Student: The target is the AraC-binding-like domain-containing protein from Bradyrhizobium brasilense.

Target sequence: MMTQSPDIIGFRFSTADFGQRDRLPIFREQIGRMIVKLDPEPLSVGAFHAEANVRELPGLGIGSWACSNLKFARPRELLDGNDDLVLTIITSGNTRASQRGRDVELGPGQAVLQSSAEAGNMVVPVSPSRFVGLRLPRKALALLVRDPEDMLNRSLPANPRRCVCWRSTSGS

Starting binder: DDIDVVLDQLFLLFLPLGDDFGLSPETAEEIEEEFEEFKRRRRRSSDSDDDGIFLIIIIAIIIGEAIYEEQQQ

Computed backbone of the complex, before any changes:
Amino acid sequence: MMTQSPDIIGFRFSTADFGQRDRLPIFREQIGRMIVKLDPEPLSVGAFHAEANVRELPGLGIGSWACSNLKFARPRELLDGNDDLVLTIITSGNTRASQRGRDVELGPGQAVLQSSAEAGNMVVPVSPSRFVGLRLPRKALALLVRDPEDMLNRSLPANPRRCVCWRSTSGS
Amino acid sequence: DDIDVVLDQLFLLFLPLGDDFGLSPETAEEIEEEFEEFKRRRRRSSDSDDDGIFLIIIIAIIIGEAIYEEQQQ
Repeated sequence: MMTQSPDIIGFRFSTADFGQRDRLPIFREQIGRMIVKLDPEPLSVGAFHAEANVRELPGLGIGSWACSNLKFARPRELLDGNDDLVLTIITSGNTRASQRGRDVELGPGQAVLQSSAEAGNMVVPVSPSRFVGLRLPRKALALLVRDPEDMLNRSLPANPRRCVCWRSTSGS
Repeated sequence: DDIDVVLDQLFLLFLPLGDDFGLSPETAEEIEEEFEEFKRRRRRSSDSDDDGIFLIIIIAIIIGEAIYEEQQQ
């Protein structure tokens, strides 16, 4: 092999750049570049909106998302042995996260941690939502979090000591 | 302390993302300050409400907002 690429792998995408027919196939192609494999499914035909900026390193992934009318699924068929944890933080709007037989409703200033080793999903309704996704290795998170398994698919406050700051308000 | 070493390693992991997104010096300084604030709070309290998950959340939001703003330009 010539070189091990040190470059960040990722993508920038906006539905505004494409006609209705092309949006979903192109979005699926871009999502397919992520380390955690997901299947985007519109909730209604031809009506979804998405803006995404995603960067991936082997040990760390981050994405900024603005979406509406979409389900991000990780069905059993997409499980590939990756067991990284994915933290999703809602900055505006609402989402629903599902994993381990639980549905969790999330609003601004709330977060959820999900396992890539398990089937699950996240649903963004017709009202737009903005959120940040962060992928970390299980071992790295276990050094900082007392019991990450107990946190999976539960609503987390984004900063309990600074909750006011997270809702677009400075805590100064 | 072993946790301080892990925190330093995580900070260094976040730096390439910051550099690759063209984060302002002010944003990079903000991230560094959050790491230092977390270390300082841990030294003051052995059983803190400041779990590492909340540091990770704060850093993710700072970077996520920066890359959102970049995309809007």

Tutor: All structures and outcomes here are computed predictions, with no experimental measurement behind them.

Student: The first trial changes binder Asp47 to Asn, Asp50 to Glu and Gln72 to Asn. None has a steady target contact beforehand. What happens?

Tutor: The variant is predicted to bind worse. Asn72 only grazes target Arg12, and binder Gly52 loses its backbone hydrogen bond to target Leu144. The loop substitutions may disturb their neighbours. The starting design remains the current lead.

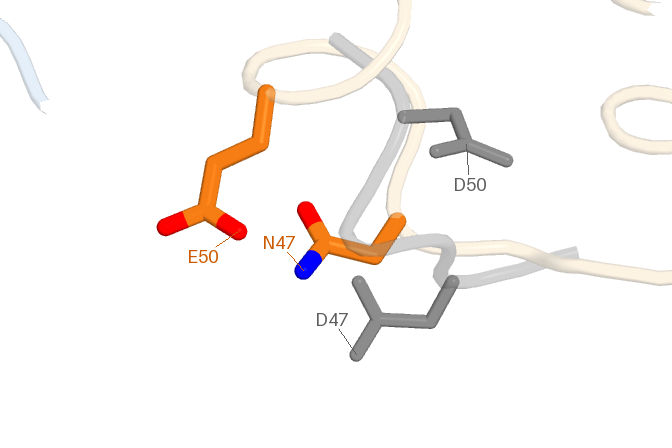
Binder Asp47 to Asn and Asp50 to Glu, with the old binder overlaid on the new pose, old side chains gray, new ones orange and no target residue (otherwise blue) close enough to draw. Dashes in these pictures mark polar contacts in a single prediction; some don't hold up in repeat predictions, and the text doesn't count them.

Student: What about Leu10 to Trp and Ile61 to Asn? The old residues touch target Leu144 and Ile89, respectively.

Tutor: The modelled interaction gets stronger, and both are kept. Trp10 lies against target Leu136, Ala140, Leu141 and Leu144 and hydrogen-bonds to the Ala140 backbone, while Asn61 skims target Ile89 and Thr91. The broad indole ring and its NH probably suit that hydrophobic patch, though neither substitution is tested alone.

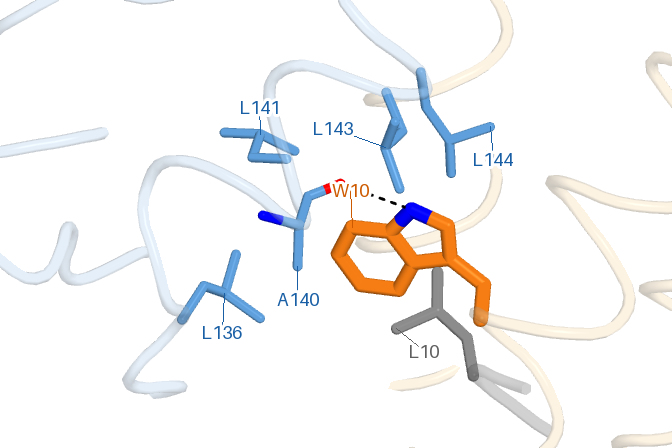
Binder Leu10 to Trp beside target Leu136, Ala140, Leu141 and Leu144.

Student: And Leu17 to Tyr with Ile56 to Leu? Leu17 touches target Leu57, and Ile56 touches target Leu136 and Leu144.

Tutor: The predicted effect is negative, so the current lead stands. Tyr17 still meets target Leu57, while Leu56 trades target Leu144 for Leu134. These contacts don't clearly explain the decline.

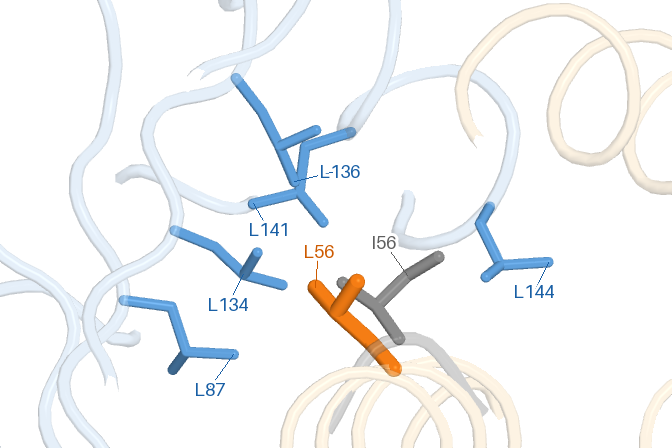
Binder Ile56 to Leu near target Leu134, Leu136 and Leu144.

Student: Next come Gln9 to Met, Leu13 to Ser and Leu17 to Tyr. Gln9 grazes target Leu143, Leu13 grazes target Gly59, Leu60 and Ala140, and Leu17 rests on target Leu57.

Tutor: This is expected to be a much weaker binder and is dropped. The pose shifts, taking Ser13 to target Pro160 and Tyr17 near target Trp166, and binder Trp10 loses its hydrogen bond. Adding polar groups to the first helix's hydrophobic face may unseat it.

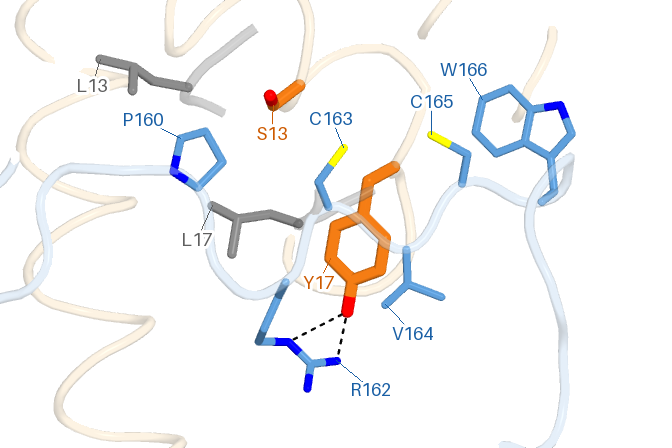
Binder Leu13 to Ser and Leu17 to Tyr near target Pro160 and Trp166, with the old binder overlaid on the new pose.

Student: How about Ile3 to Ala and Ile53 to Leu? Ile3 has no steady partner, while Ile53 touches target Leu141 and Met151.

Tutor: The design is predicted to bind worse, and neither is kept. Leu53 meets target Leu87 and Met151, while binder Ile57 loses Leu87. The different branching may fit less well beside its neighbour.

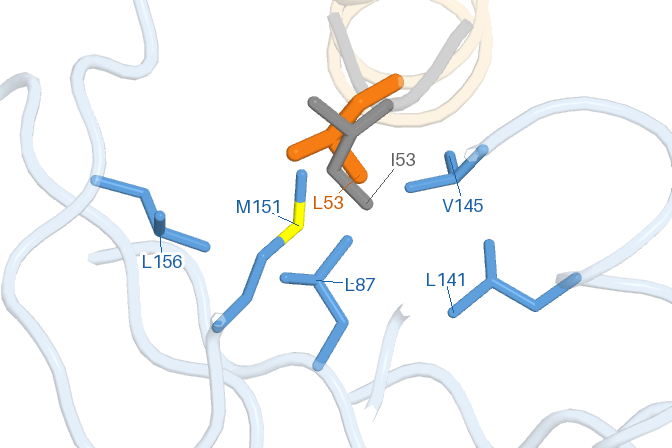
Binder Ile53 to Leu among target Leu87, Leu141 and Met151.

Student: What of Phe21 to Leu, Arg42 to Phe and Ala60 to Gly? Phe21 contacts target Ile8 and Arg55, Arg42 brushes target Leu144, and Ala60 sits against target Leu134.

Tutor: The predicted effect is positive, and all three join the current lead. Leu21 brushes target Arg55, Phe42 has no steady target contact, and Gly60 lightly meets target Ile62, Ile89, Val132 and Leu134. Binder Leu17 also gains target Arg55. Smaller residues at 21 and 60 may let the helices settle, but the credit can't be divided.

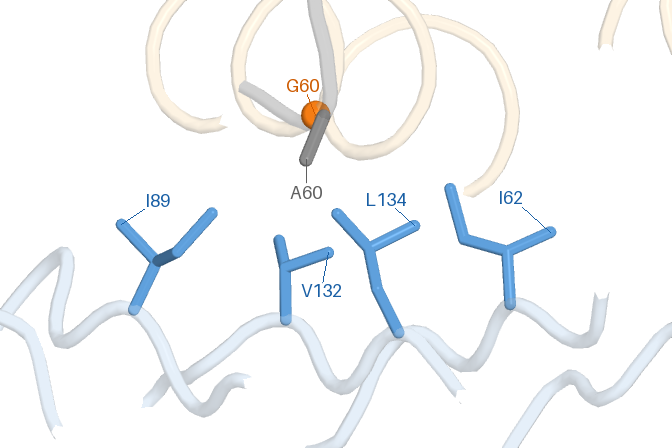
Binder Ala60 to Gly facing target Ile62, Ile89, Val132 and Leu134.

Student: Then Phe14 to Leu, Pro16 to Ser and Leu17 to Met? Phe14 touches target Leu60, Pro16 skims target Ile8 and Leu57, and Leu17 contacts target Arg55, Leu57, Leu60 and Ile62.

Tutor: The modelled interaction gets much weaker, so these are discarded. Leu14 retains target Leu60, Ser16 has no steady partner, and Met17 keeps only target Leu57 and Ile62. Binder Trp10 loses its hydrogen bond too, suggesting a poorer fit along the helix.

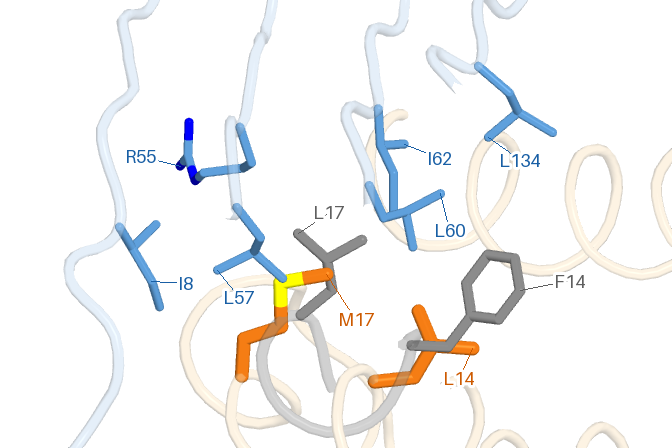
Binder Phe14 to Leu and Leu17 to Met near target Leu57, Leu60 and Ile62.

Student: What about Glu26 to Ala, Glu37 to Ala and Phe54 to Ile? Glu26 has no steady partner, Glu37 forms a salt bridge with target Arg161, and Phe54 lies against target Pro157 and Pro160.

Tutor: This variant is predicted to bind far worse and is set aside. It can't be placed reliably, so its contacts are unknown. Losing the salt bridge or the aromatic ring against the prolines could be responsible.

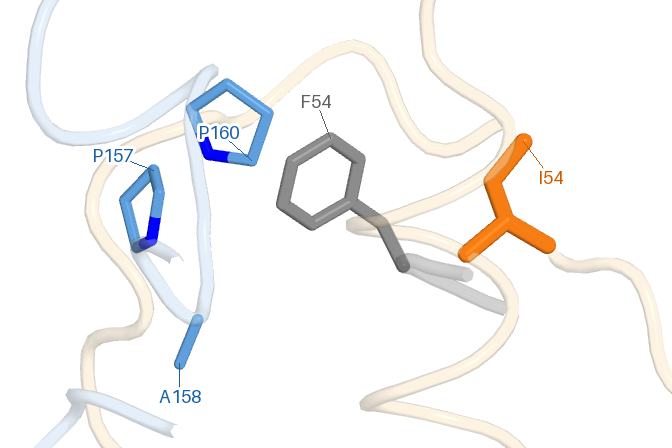
Binder Phe54 to Ile near target Pro157 and Pro160, with the variant overlaid on the earlier pose.

Student: And Gly60 to Val, Tyr68 to Glu and Gln72 to His? Gly60 skims the patch around target Val132, Tyr68 rests on target Arg130, and Gln72 grazes target Glu51.

Tutor: The predicted effect is strongly negative, leaving the current lead unchanged. No dependable pose emerges. Valine may be too bulky where the helix passes close to the target, though losing the tyrosine ring could also matter.

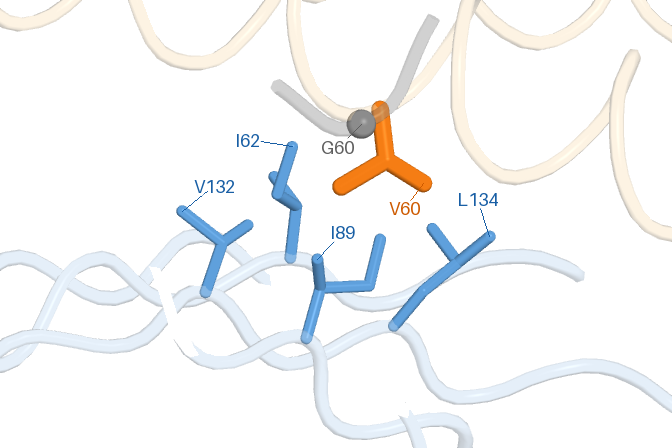
Binder Gly60 to Val facing target Ile62, Ile89, Val132 and Leu134.

Student: How do Ile3 to Ala and Leu21 to Gln fare? Ile3 still lacks a steady partner, and Leu21 brushes target Arg55.

Tutor: The result is expected to be a weaker binder and isn't kept. Gln21 gains a backbone hydrogen bond to target Arg55, but binder Leu17 loses contact with that arginine and binder Asp20 loses its salt bridge to it. The new bond may not repay those losses.

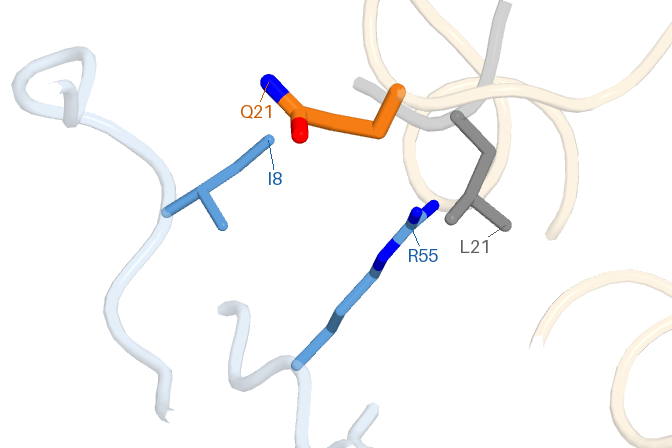
Binder Leu21 to Gln beside target Ile8 and Arg55.

Student: Next are Val6 to Ser and Tyr68 to His. Val6 touches target Leu143 and Leu144, and Tyr68 touches target Arg130.

Tutor: The modelled interaction gets far weaker, and both are dropped. His68 adds a hydrogen bond to target Arg130, but Ser6 retains only target Leu143, and binder Trp10 loses target Leu141. Small, polar serine probably covers these leucines poorly, although histidine may contribute.

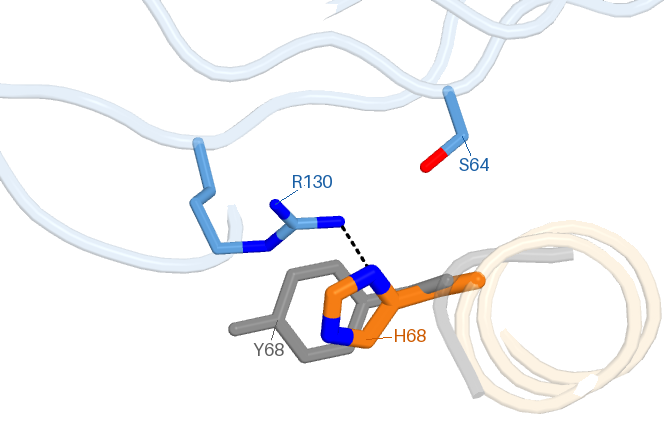
Binder Tyr68 to His near target Ser64 and Arg130.

Student: What about Arg41 to Tyr, Gly64 to Val and Ile67 to Leu? Arg41 is near the like-charged target Arg161, Gly64 skims target Ile62, Ser64 and Val132, and Ile67 contacts target Asn53, Ile62 and Ser64.

Tutor: The design is predicted to bind much worse, so none stays. Its placement is too uncertain to assign contacts. Crowding from Val64 may outweigh any relief of charge repulsion.

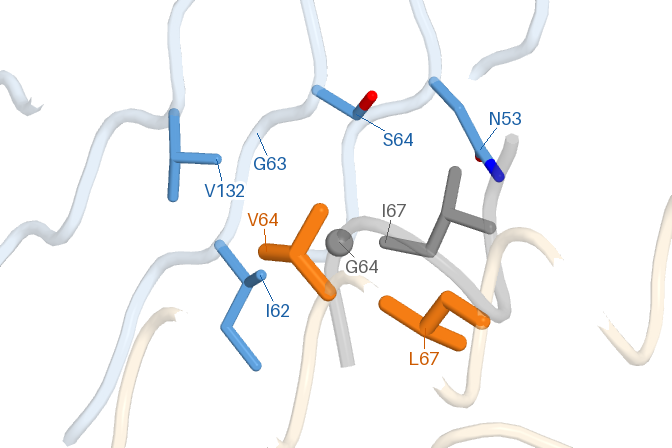
Binder Gly64 to Val and Ile67 to Leu near target Asn53, Ile62, Ser64 and Val132.

Student: And Ile56 to Leu with Gln71 to Glu? Ile56 touches target Leu136 and Leu144, while Gln71 grazes target residues including Arg12 and Glu51.

Tutor: This is expected to be a stronger binder and becomes the current lead. The pose shifts, Leu56 meets target Leu134, and Glu71 takes over binder Glu65's salt bridge to target Arg130. Binder Leu7, Leu13 and Phe14 gain hydrophobic contacts. Since Leu56 also appears in a losing trial, the new charge pairing is a tempting explanation, but it isn't isolated.

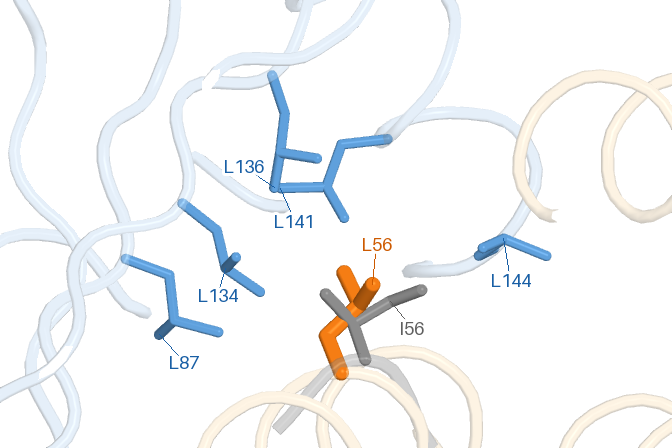
Binder Ile56 to Leu among target Leu134, Leu136 and Leu144.

Student: What of Trp10 to Phe, Ile53 to Leu and Tyr68 to Glu? Trp10 covers target Leu136, Ala140, Leu141 and Leu144, Ile53 touches target Leu87 and Met151, and Tyr68 rests on target Arg130.

Tutor: The predicted effect is large and negative, so the current lead holds. The pose moves, Phe10 keeps only target Leu136 and Leu144, and Leu53 meets target Val145, Met151 and Leu156. Glu68 forms a salt bridge with target Arg130, which apparently can't offset the altered packing.

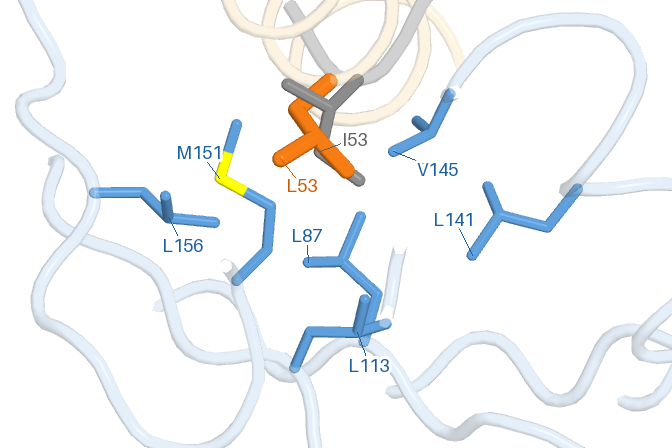
Binder Ile53 to Leu near target Leu87, Val145, Met151 and Leu156.

Student: How about Leu17 to Tyr and Ser45 to Glu? Leu17 contacts target Ile8, Arg55, Glu56, Leu57, Leu60 and Ile62, while Ser45, in a loop, has no steady partner.

Tutor: The modelled interaction gets much weaker, and neither is kept. Tyr17 retains only target Arg55, Leu57 and Ile62, and Glu45 finds no partner. Every trial containing Tyr17 loses, suggesting that its rigid, polar-tipped ring fits poorly here.

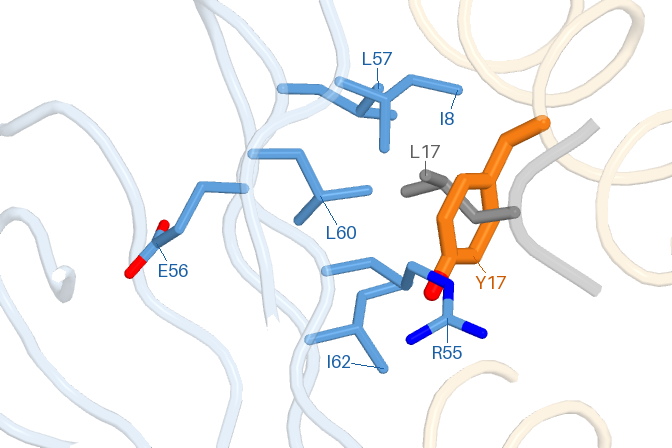
Binder Leu17 to Tyr beside target Arg55, Leu57, Leu60 and Ile62.

Student: Which design is best overall?

Tutor: The one carrying Leu10 to Trp, Phe21 to Leu, Arg42 to Phe, Ile56 to Leu, Ala60 to Gly, Ile61 to Asn and Gln71 to Glu. It is predicted to bind far better than the start, with a confidently modelled interface.

Final sequence: DDIDVVLDQWFLLFLPLGDDLGLSPETAEEIEEEFEEFKRRFRRSSDSDDDGIFLLIIIGNIIGEAIYEEEQQ

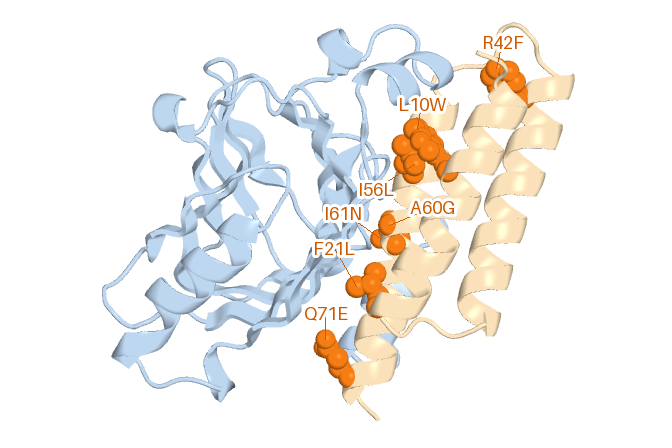
The final complex, with the target pale blue, the binder pale orange and side chains that differ from the start as orange spheres.

Student: So what does this target want from a binder?

Tutor: The predictions favor closely fitting hydrophobic faces on the binder's first and third helices. On the first, that means a large aromatic Trp10 against the target's Leu136 to Leu144 patch, nonpolar Val6, Leu13 and Phe14, and Leu17 against target Leu57, Leu60 and Ile62.

On the third, they favor Ile53, Leu56 and Ile57 against the surface around target Leu87 and Leu134, aromatic Phe54 by target Pro157, and tiny Gly60 and Gly64. Binder Tyr68 and Glu71 offer target Arg130 a ring and a negative charge.

They disfavor tyrosine at binder position 17, valine at 60 or 64, and trading hydrophobic coverage for an extra polar bond. Because the substitutions come in groups, each single-position preference remains an inference.